The target is a DUF4298 domain-containing protein from Streptococcus pluranimalium. Its binding site is mostly helical and mixes exposed aromatic and aliphatic side chains with many acidic ones.

Target sequence: MITNADQNFQLLEDKYHDMKRLIESLSTSLKAFEDHYSDYLILRHFYGSEEWYQAIEQHDKAQLKADILSEDLLYDLIVEHNQLIERFLDLTAKMYKHL

Starting design, a 78-residue minibinder: MSHRERPEVRMEPMRKQVRRILEKAIKVLIDIAVRTGDREKFEELFLGMVRSAYADDMITRADADRFAERFLERLRAR

The predicted pose of the binder on its target:
């Protein structure tokens, strides 16, 4: 016989497994991002540098085709990185209220 | 951002974004510092954010001083 209490526990069991999967997926992505964050720093330093401007000038002469020499793509990546910081701050503030 | 703009014009939206991050960080980090009791840790974290923003030319020296002062005043009030 399935009671209302048994149905409530099954719903909680399902939520537990869903949340566990979400936490594991988020943890995996965060670790990959952390492990490669120095690559972001390299790209951030390159953007707007003397080397970046020189590479853009040589782009037409050397027929170099690269997204990192686009005027917009590195800029957009930096904007996206900063947007992610805002999201982390909002989420962290929520999570700390429920320790 | 499909065509070339002068660097200073292109960067202003990003500087506004950084200031918005610092404003949000004041609220969030003070709340966390009070909840955890780790006031020194989050003060150091925020002041580090301000120093990095200044070093990257995202905020002026005056803004950096203002952000630091605001954080400390609000933390003391809590």
């Amino acid at each position: 016989m399935i009671t209302n209490a048994d149905q409530n526990f099954q719903l909680l069991e399902d939520k537990y497994h869903d949340m566990k999967r979400l936490i594991e997926s988020l943890s995996t992505s965060l670790k990959a991002f952390e492990d490669h964050y120095s690559d972001y720093l390299i790209l951030r330093h390159f953007y707007g540098s003397e080397e970046w401007y020189q590479a853009i000038e040589q782009h037409d002469k050397a027929q170099l085709k690269a997204d990192i020499l686009s005027e917009d793509l590195l800029y957009d990546l930096i904007v996206e990185h900063n947007q992610l910081i805002e999201r982390f701050l909002d989420l962290t503030a929520k999570m700390y209220k429920h320790l | 951002m499909s065509h070339r703009e002068r660097p200073e014009v292109r960067m202003e939206p990003m500087r506004k974004q950084v200031r918005r991050i610092l404003e949000k960080a004041i609220k969030v980090l003070i709340d966390i510092a009070v909840r955890t009791g780790d006031r020194e840790k989050f003060e150091e974290l925020f002041l580090g954010m301000v120093r990095s923003a200044y070093a990257d030319d995202m905020i002026t020296r005056a803004d950096a001083d203002r952000f630091a002062e605001r954080f400390l005043e609000r933390l003391r009030a809590r």

The binder's first helix lies along the site, from Arg4 at target Glu71 to Thr36 at target Tyr96. Each step changes the reference, meaning the best design so far. All structures and binding effects here are computed estimates that await experimental confirmation.

## Step 1: Ile21, Ala25 and Val28

The changes are Ile21→Leu + Ala25→Ile + Val28→Ser, all in the first helix. Ile21 rests against target Asn82, Ile85 and Glu86, Ala25 grazes Leu89, and Val28 covers Leu89 and Ala93. In this variant, the binder's predicted hold on the target is weaker. No reliable bound arrangement emerges. Disturbed hydrophobic packing is plausible, but no single change can be blamed.

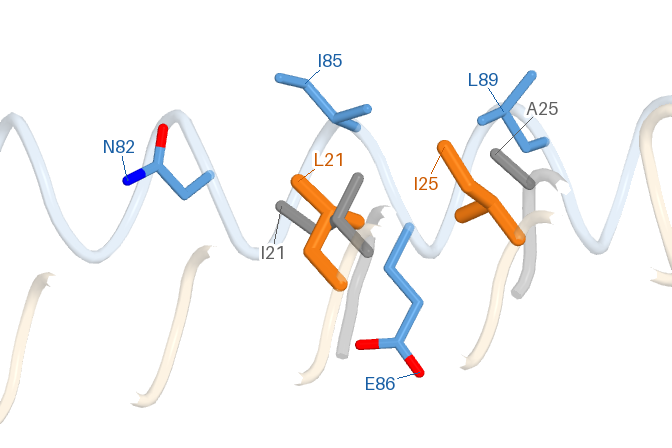
Ile21→Leu + Ala25→Ile, with old side chains gray, new ones orange, and target Asn82, Ile85, Glu86 and Leu89 blue. Dashes in these pictures mark polar contacts in a single prediction; the text goes by what most predictions agree on, which may be fewer bonds.

## Step 2: Met14

Met14→Leu alters a first-helix residue lying against target Tyr75 and Ile78. Against the reference, predicted binding is about equivalent, so Met14 stays. Leucine keeps both contacts and adds Val79, suggesting that either hydrophobic side chain suits this patch.

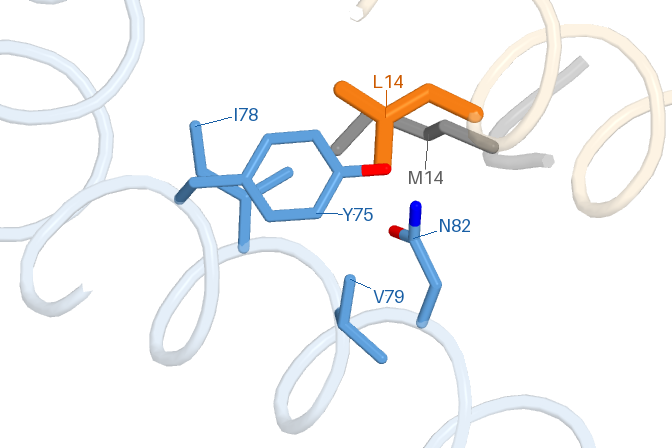
Met14→Leu beside target Tyr75, Ile78, Val79 and Asn82.

## Step 3: Thr36

Thr36→Gly removes a side chain that meets target Tyr96 at the far end of the first helix. The variant is expected to leave the binder about as able to bind, and is not kept. Glycine makes no lasting target contact, so the threonine's contribution is probably small.

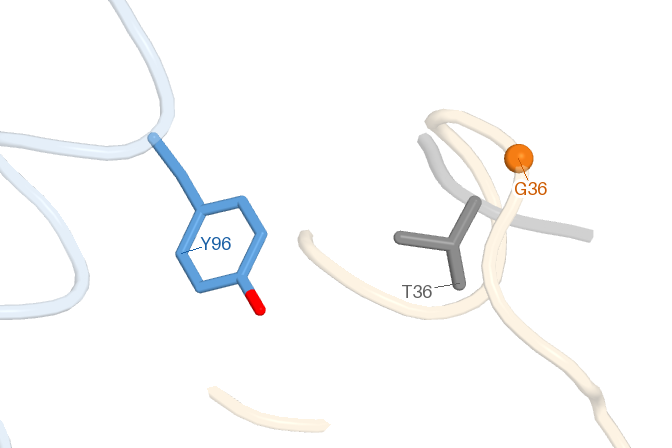
Thr36→Gly beside target Tyr96.

## Step 4: Lys24 and Ala25

The changes are Lys24→Gln + Ala25→Leu. Lys24 lies across target Leu89 and forms a salt bridge with Asp90, while Ala25 just reaches Leu89. In this variant, the binder's modelled hold is weaker. Its placement becomes uncertain, perhaps through lost charge pairing, crowding near Leu89, or both.

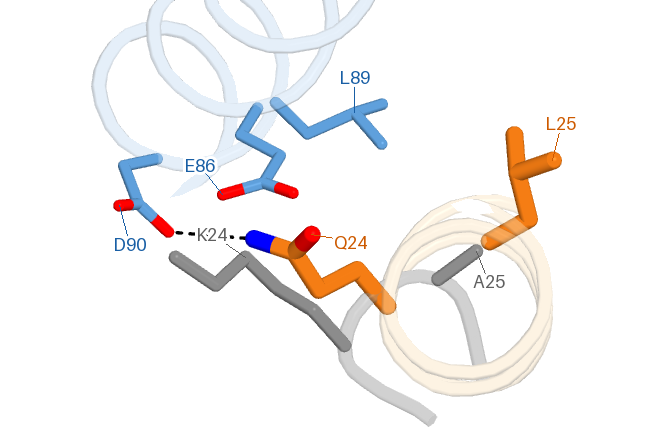
Lys24→Gln + Ala25→Leu near target Glu86, Leu89 and Asp90.

## Step 5: Arg4 and Lys24

Arg4→Gly + Lys24→Thr replaces residues that form salt bridges with target Glu71 and Asp90, respectively. Compared with the reference, computed binding is worse, and no dependable complex results. Removing positive charge may reduce attraction to this acidic surface, and both replacements also favor helices less.

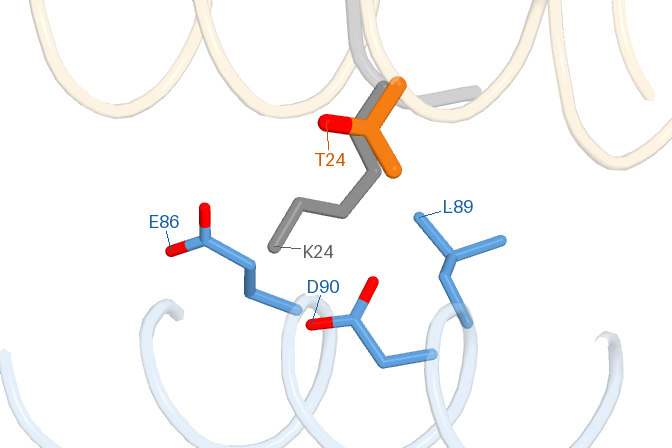
Lys24→Thr near target Glu86, Leu89 and Asp90.

## Step 6: Met14, Ile21 and Met58

This step combines Met14→Trp + Ile21→Val + Met58→Gln. Met14 contacts target Tyr75 and Ile78, Ile21 meets Asn82, Ile85 and Glu86, and Met58, in a binder loop, brushes target Arg44. The variant is predicted to leave the binder less able to bind. The model cannot place it with confidence, so contacts offer no explanation.

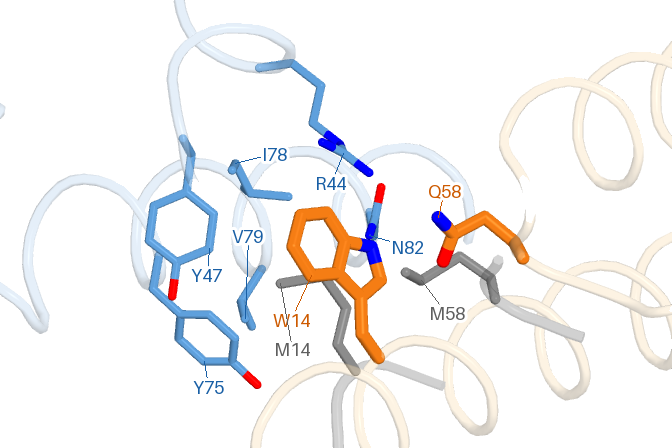
Met14→Trp + Met58→Gln with target Arg44, Tyr47, Tyr75 and Ile78.

## Step 7: Pro13

Pro13→Phe replaces a first-helix proline that only skims target Tyr75. In this variant, the binder's predicted hold is stronger, and it becomes the reference. Phe13 settles against target Val79, the binder shifts, and its Arg10 loses a backbone hydrogen bond to Tyr75. The gain may reflect the new packing or a more regular helix, since proline cannot donate a backbone hydrogen bond.

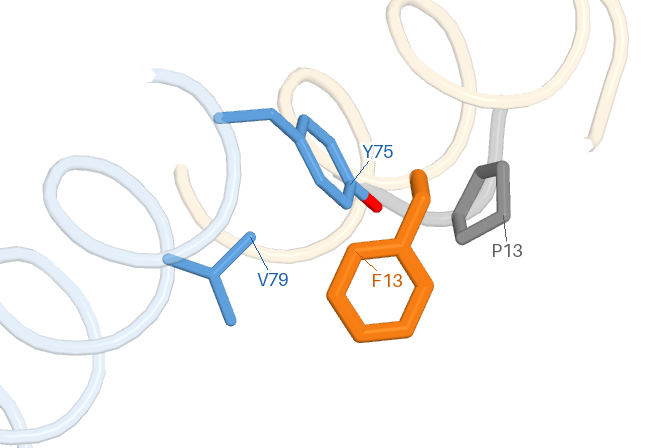
Pro13→Phe beside target Tyr75 and Val79.

## Step 8: Glu5, Arg10 and Asp56

The changes are Glu5→Ser + Arg10→Trp + Asp56→Val. Arg10 hydrogen-bonds to the target's Glu71 backbone, pairs with Asp72 and leans on Tyr75. Glu5 grazes target Tyr75, and Asp56, in the binder's second helix, grazes target His45. Against the reference, predicted binding is far worse, with no trustworthy bound structure. Losing arginine's polar contacts is a plausible cause, though the changes are not separated.

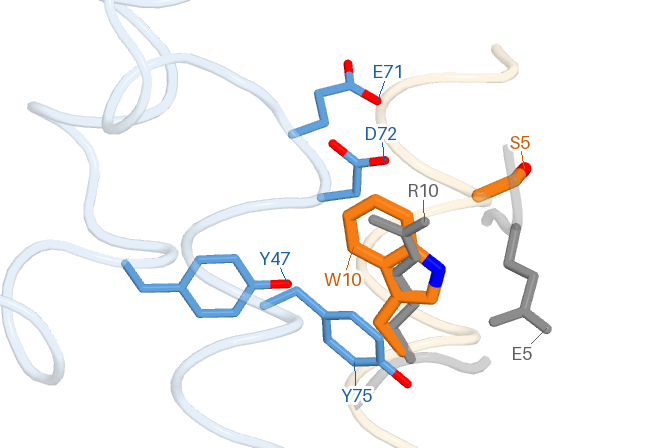
Glu5→Ser + Arg10→Trp near target Tyr47, Glu71, Asp72 and Tyr75.

## Step 9: Pro7 and Met58

Pro7→Tyr + Met58→Ser replaces residues in marginal contact with target Tyr53 and Arg44, respectively. The variant is expected to leave the binder far better able to bind, and both changes enter the reference.

Tyr7 nestles against target Tyr47, Gly48 and Tyr53, and Ser58 hydrogen-bonds to Arg44. Binder His3 now reaches target Tyr53 and Ile56, while Arg4 switches its salt bridge from Glu71 to Glu50. Binder Arg10 releases the Glu71 backbone, and Phe13 leaves Val79. Aromatic packing, proline removal and the loop's hydrogen bond may all contribute.

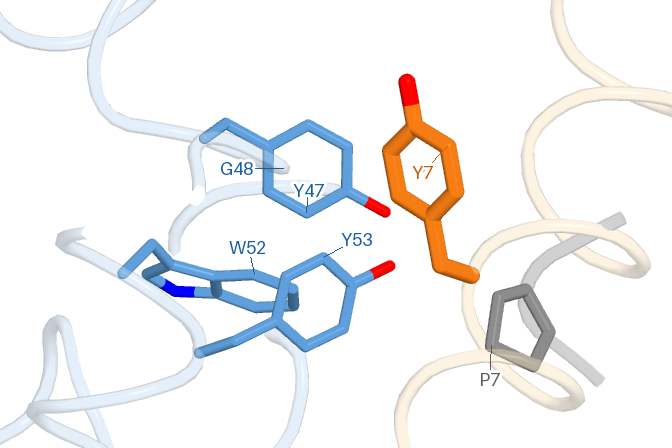
Pro7→Tyr among target Tyr47, Gly48, Trp52 and Tyr53.

## Step 10: Tyr7, Val28 and Asp56

The changes are Tyr7→Phe + Val28→Ile + Asp56→Ser. Tyr7 sits against target Tyr47, Gly48 and Tyr53, and Val28 against Leu89 and Ala93. Asp56 now hydrogen-bonds to target His45 and, through its backbone, to Arg44. In this variant, the binder's computed hold is weaker.

Phe7 and Ile28 retain the packing, with Phe7 adding target Trp52. Ser56 has no steady partner, however, and binder Ser58 loses its bond to Arg44. Other contacts shift too, but these polar losses are a likely factor.

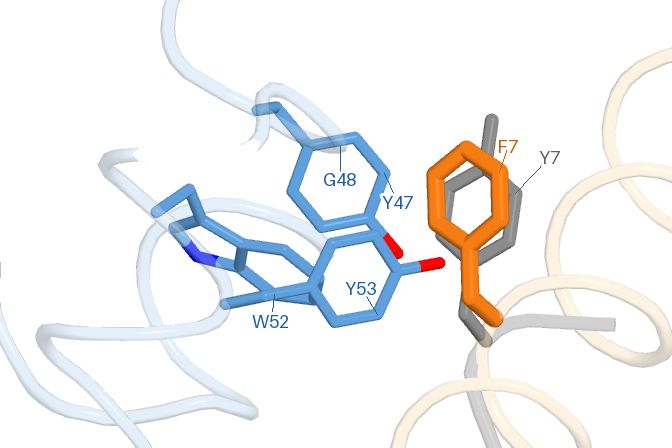
Tyr7→Phe among target Tyr47, Gly48, Trp52 and Tyr53.

## Step 11: Asp56

Asp56→Ser alone replaces the residue bonded to target Arg44 and His45. Relative to the reference, predicted binding is worse. Serine keeps the backbone bond to Arg44 but loses His45, suggesting that the longer, charged aspartate better suits this histidine. This change could account for the previous step's decline.

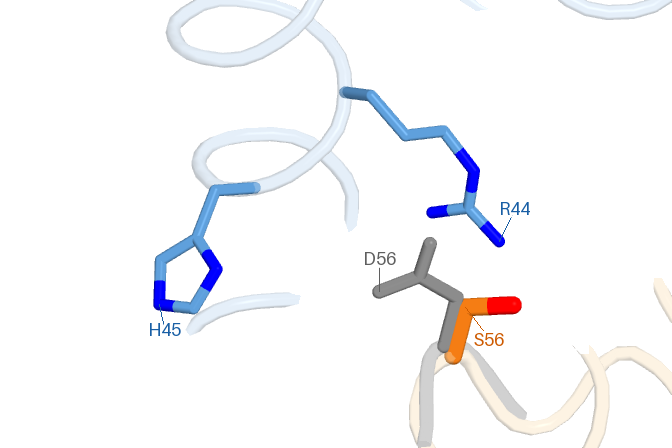
Asp56→Ser beside target Arg44 and His45.

## Step 12: Arg4 and Arg35

Arg4→Leu + Arg35→Glu alters both ends of the first helix. Arg4 pairs with target Glu50 and lies on Tyr53, while Arg35 rests on Tyr96. The variant is predicted to leave the binder less able to bind. Both new residues hardly reach their tyrosines, the Glu50 salt bridge disappears, and binder Asp56 loses its hydrogen bonds to the target. Poorer packing and reduced positive charge may both matter.

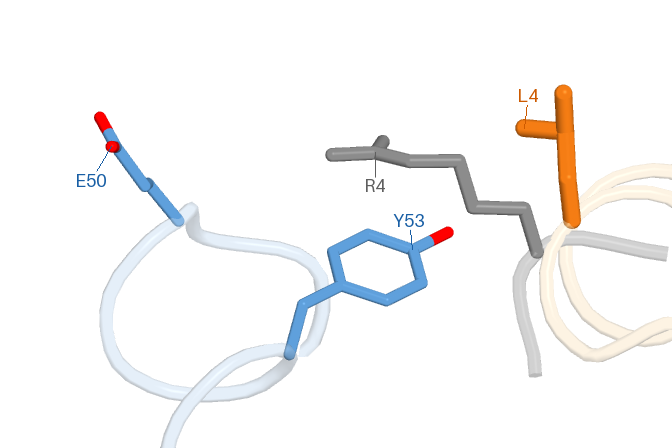
Arg4→Leu beside target Glu50 and Tyr53.

## Step 13: Arg4 and Asp56

Arg4→Glu + Asp56→Asn reverses the charge facing target Glu50 and Tyr53 and neutralizes the residue bonded to Arg44 and His45. In this variant, the binder's modelled hold is far weaker. Glu4 still touches Tyr53 but forms no salt bridge, and Asn56 keeps Arg44 but loses His45. Repulsion from Glu50 may compound the missing hydrogen bond.

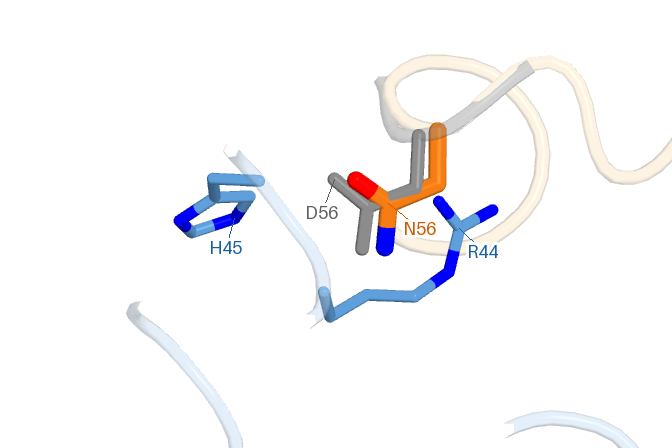
Asp56→Asn beside target Arg44 and His45.

## Step 14: Arg4 and Arg6

The changes are Arg4→Met + Arg6→Asn. Arg4 engages target Glu50 and Tyr53, whereas Arg6 has no persistent partner. Against the reference, computed binding is worse. Met4 preserves the Tyr53 packing and Asn6 hydrogen-bonds to target Glu71, but the Glu50 salt bridge is gone. Its loss in steps 12 and 13 as well suggests that position 4 needs positive charge, although it is never changed alone.

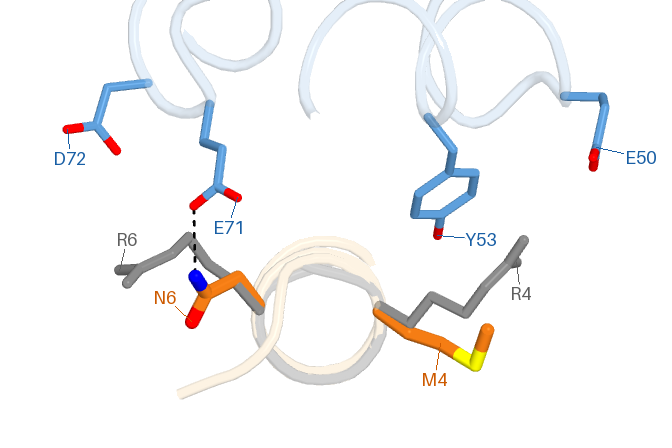
Arg4→Met + Arg6→Asn near target Glu50, Tyr53, Glu71 and Asp72.

## Step 15: His3, Arg10 and Ser52

This step combines His3→Tyr + Arg10→Lys + Ser52→Gly. His3 touches target Tyr53 and Ile56, Arg10 engages Asp72 and Tyr75, and Ser52, in the binder's second helix, has no stable target contact. The variant is expected to leave the binder better able to bind, and becomes the reference.

Tyr3 keeps histidine's contacts, extends to target Glu57 and Glu71, and hydrogen-bonds to Asp60. Lys10 preserves arginine's interactions and adds packing against Glu71, while Gly52 remains unengaged. The larger ring and its hydroxyl offer a plausible explanation, but no change is isolated.

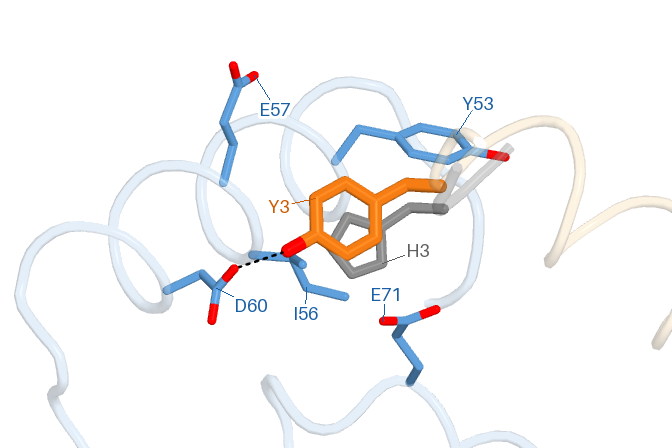
His3→Tyr among target Tyr53, Ile56, Glu57, Asp60 and Glu71.

## Step 16: Lys10, Phe13 and Asp63

The changes are Lys10→Arg + Phe13→Pro + Asp63→Glu. Lys10 contacts target Glu71, Asp72 and Tyr75, Phe13 now only brushes Tyr75, and Asp63, in the binder's third helix, has no regular target partner. In this variant, the binder's predicted hold is essentially unchanged, and the reference stands.

Arg10 adds a salt bridge to Glu71, Pro13 and Glu63 engage as little as their predecessors, and binder Lys24 slips off target Leu89. Phe13 may matter less in this arrangement than in step 7, or the changes may offset one another.

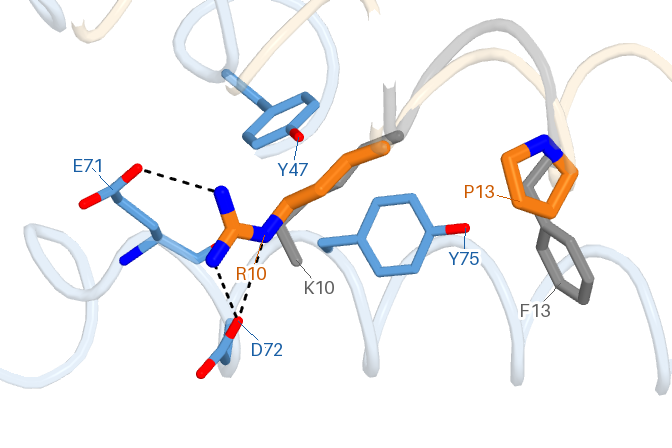
Lys10→Arg + Phe13→Pro near target Tyr47, Glu71, Asp72 and Tyr75.

## Step 17: Met11

Met11→Asp replaces a first-helix residue lightly touching target Arg44 and Tyr47. Compared with the reference, predicted binding is worse. Asp11 finds no lasting partner, and contacts shift along the helix: binder Lys10 loses its backbone bond to target Tyr75, and Lys24 its salt bridge to Glu86. Aspartate, short, charged and a poor helix former, may unsettle how the helix sits.

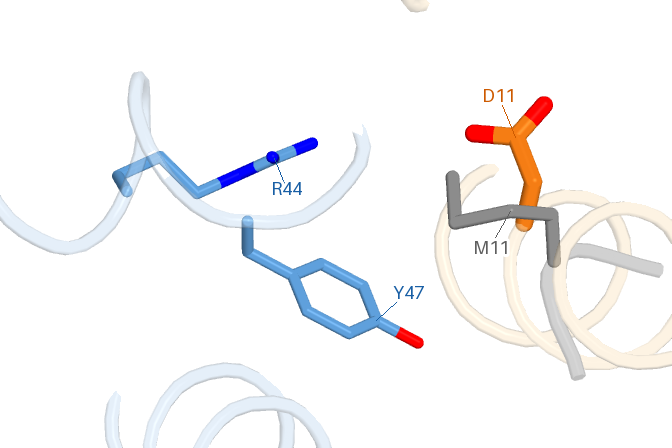
Met11→Asp beside target Arg44 and Tyr47.

## Step 18: Tyr7 and Gln17

The changes are Tyr7→Asn + Gln17→Phe. Tyr7 lies against target Tyr47, Gly48 and Tyr53, while Gln17, midway along the first helix, hydrogen-bonds to target Asn82 and the Val79 backbone. The variant is predicted to leave the binder less able to bind. Asn7 hydrogen-bonds to both tyrosines and touches Trp52 but leaves Gly48. Phe17 meets Asn82 and Gln83 without hydrogen bonding. The new contacts apparently cannot replace the ring at position 7, the amide at 17, or both.

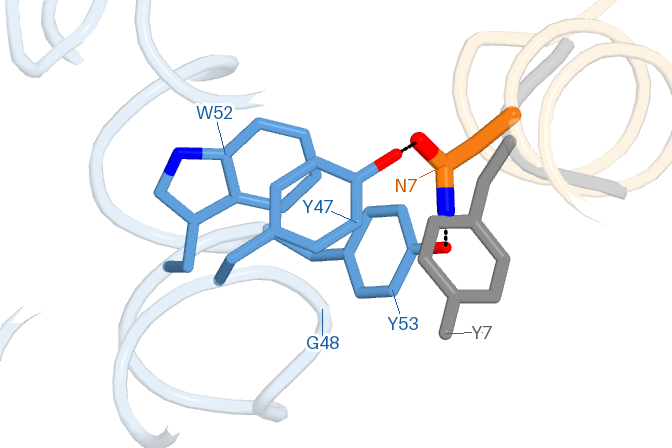
Tyr7→Asn among target Tyr47, Gly48, Trp52 and Tyr53.

## Step 19: Met11 and Ala25

In Met11→Asp + Ala25→Ile, the outgoing methionine skims target Arg44 and Tyr47, and the alanine sits against Leu89. The binder's computed hold is weaker in this variant. Ile25 still meets Leu89, but binder Val28 loses target Ala93, and Lys10 and Lys24 lose the same bonds as in step 17. Asp11 alone could explain the result, leaving isoleucine's effect unclear.

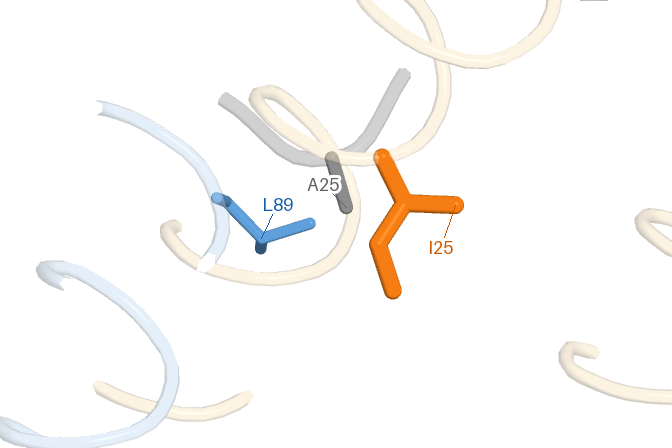
Ala25→Ile beside target Leu89.

## What the predictions favor

The best design is the step 15 variant, carrying His3→Tyr + Pro7→Tyr + Arg10→Lys + Pro13→Phe + Ser52→Gly + Met58→Ser. It is predicted to bind far better than the start.

Final sequence: MSYRERYEVKMEFMRKQVRRILEKAIKVLIDIAVRTGDREKFEELFLGMVRGAYADDSITRADADRFAERFLERLRAR

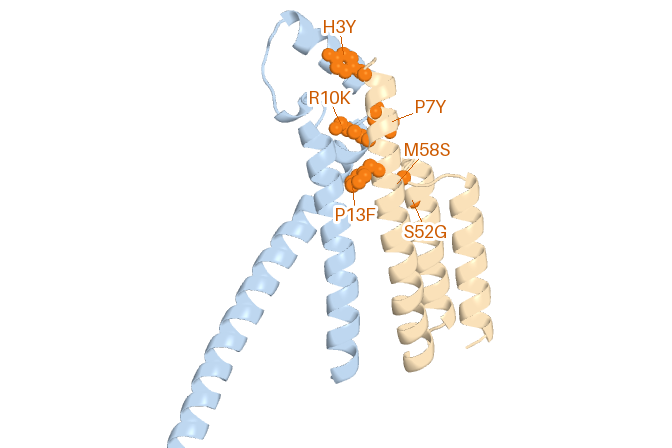
The final complex, with the target pale blue, the binder pale orange, and side chains that differ from the start as orange spheres.

The predictions favor a long helix that begins with aromatic and basic side chains. Binder Tyr3 and Tyr7 cover the surface around target Tyr53, Arg4 pairs with target Glu50, and either lysine or arginine at position 10 pairs with target Asp72.

Further along, the favored designs place methionine or leucine at 14 against target Tyr75 and Ile78, glutamine at 17 against Asn82, and positive charges at 20 and 24 against the Glu86 and Asp90 patch. Binder Ile21, Ala25, Val28 and Ile32 form a hydrophobic stripe running toward target Tyr96, while Thr36 appears dispensable. Outside this helix, aspartate at 56 and serine at 58 supply hydrogen bonds to target His45 and Arg44.

The predictions argue against aspartate at 11 and serine at 56, each tested alone. Combined changes also caution against removing positive charge at 4, 10 or 24, giving up the ring at 7 or the amide at 17, and enlarging Ala25.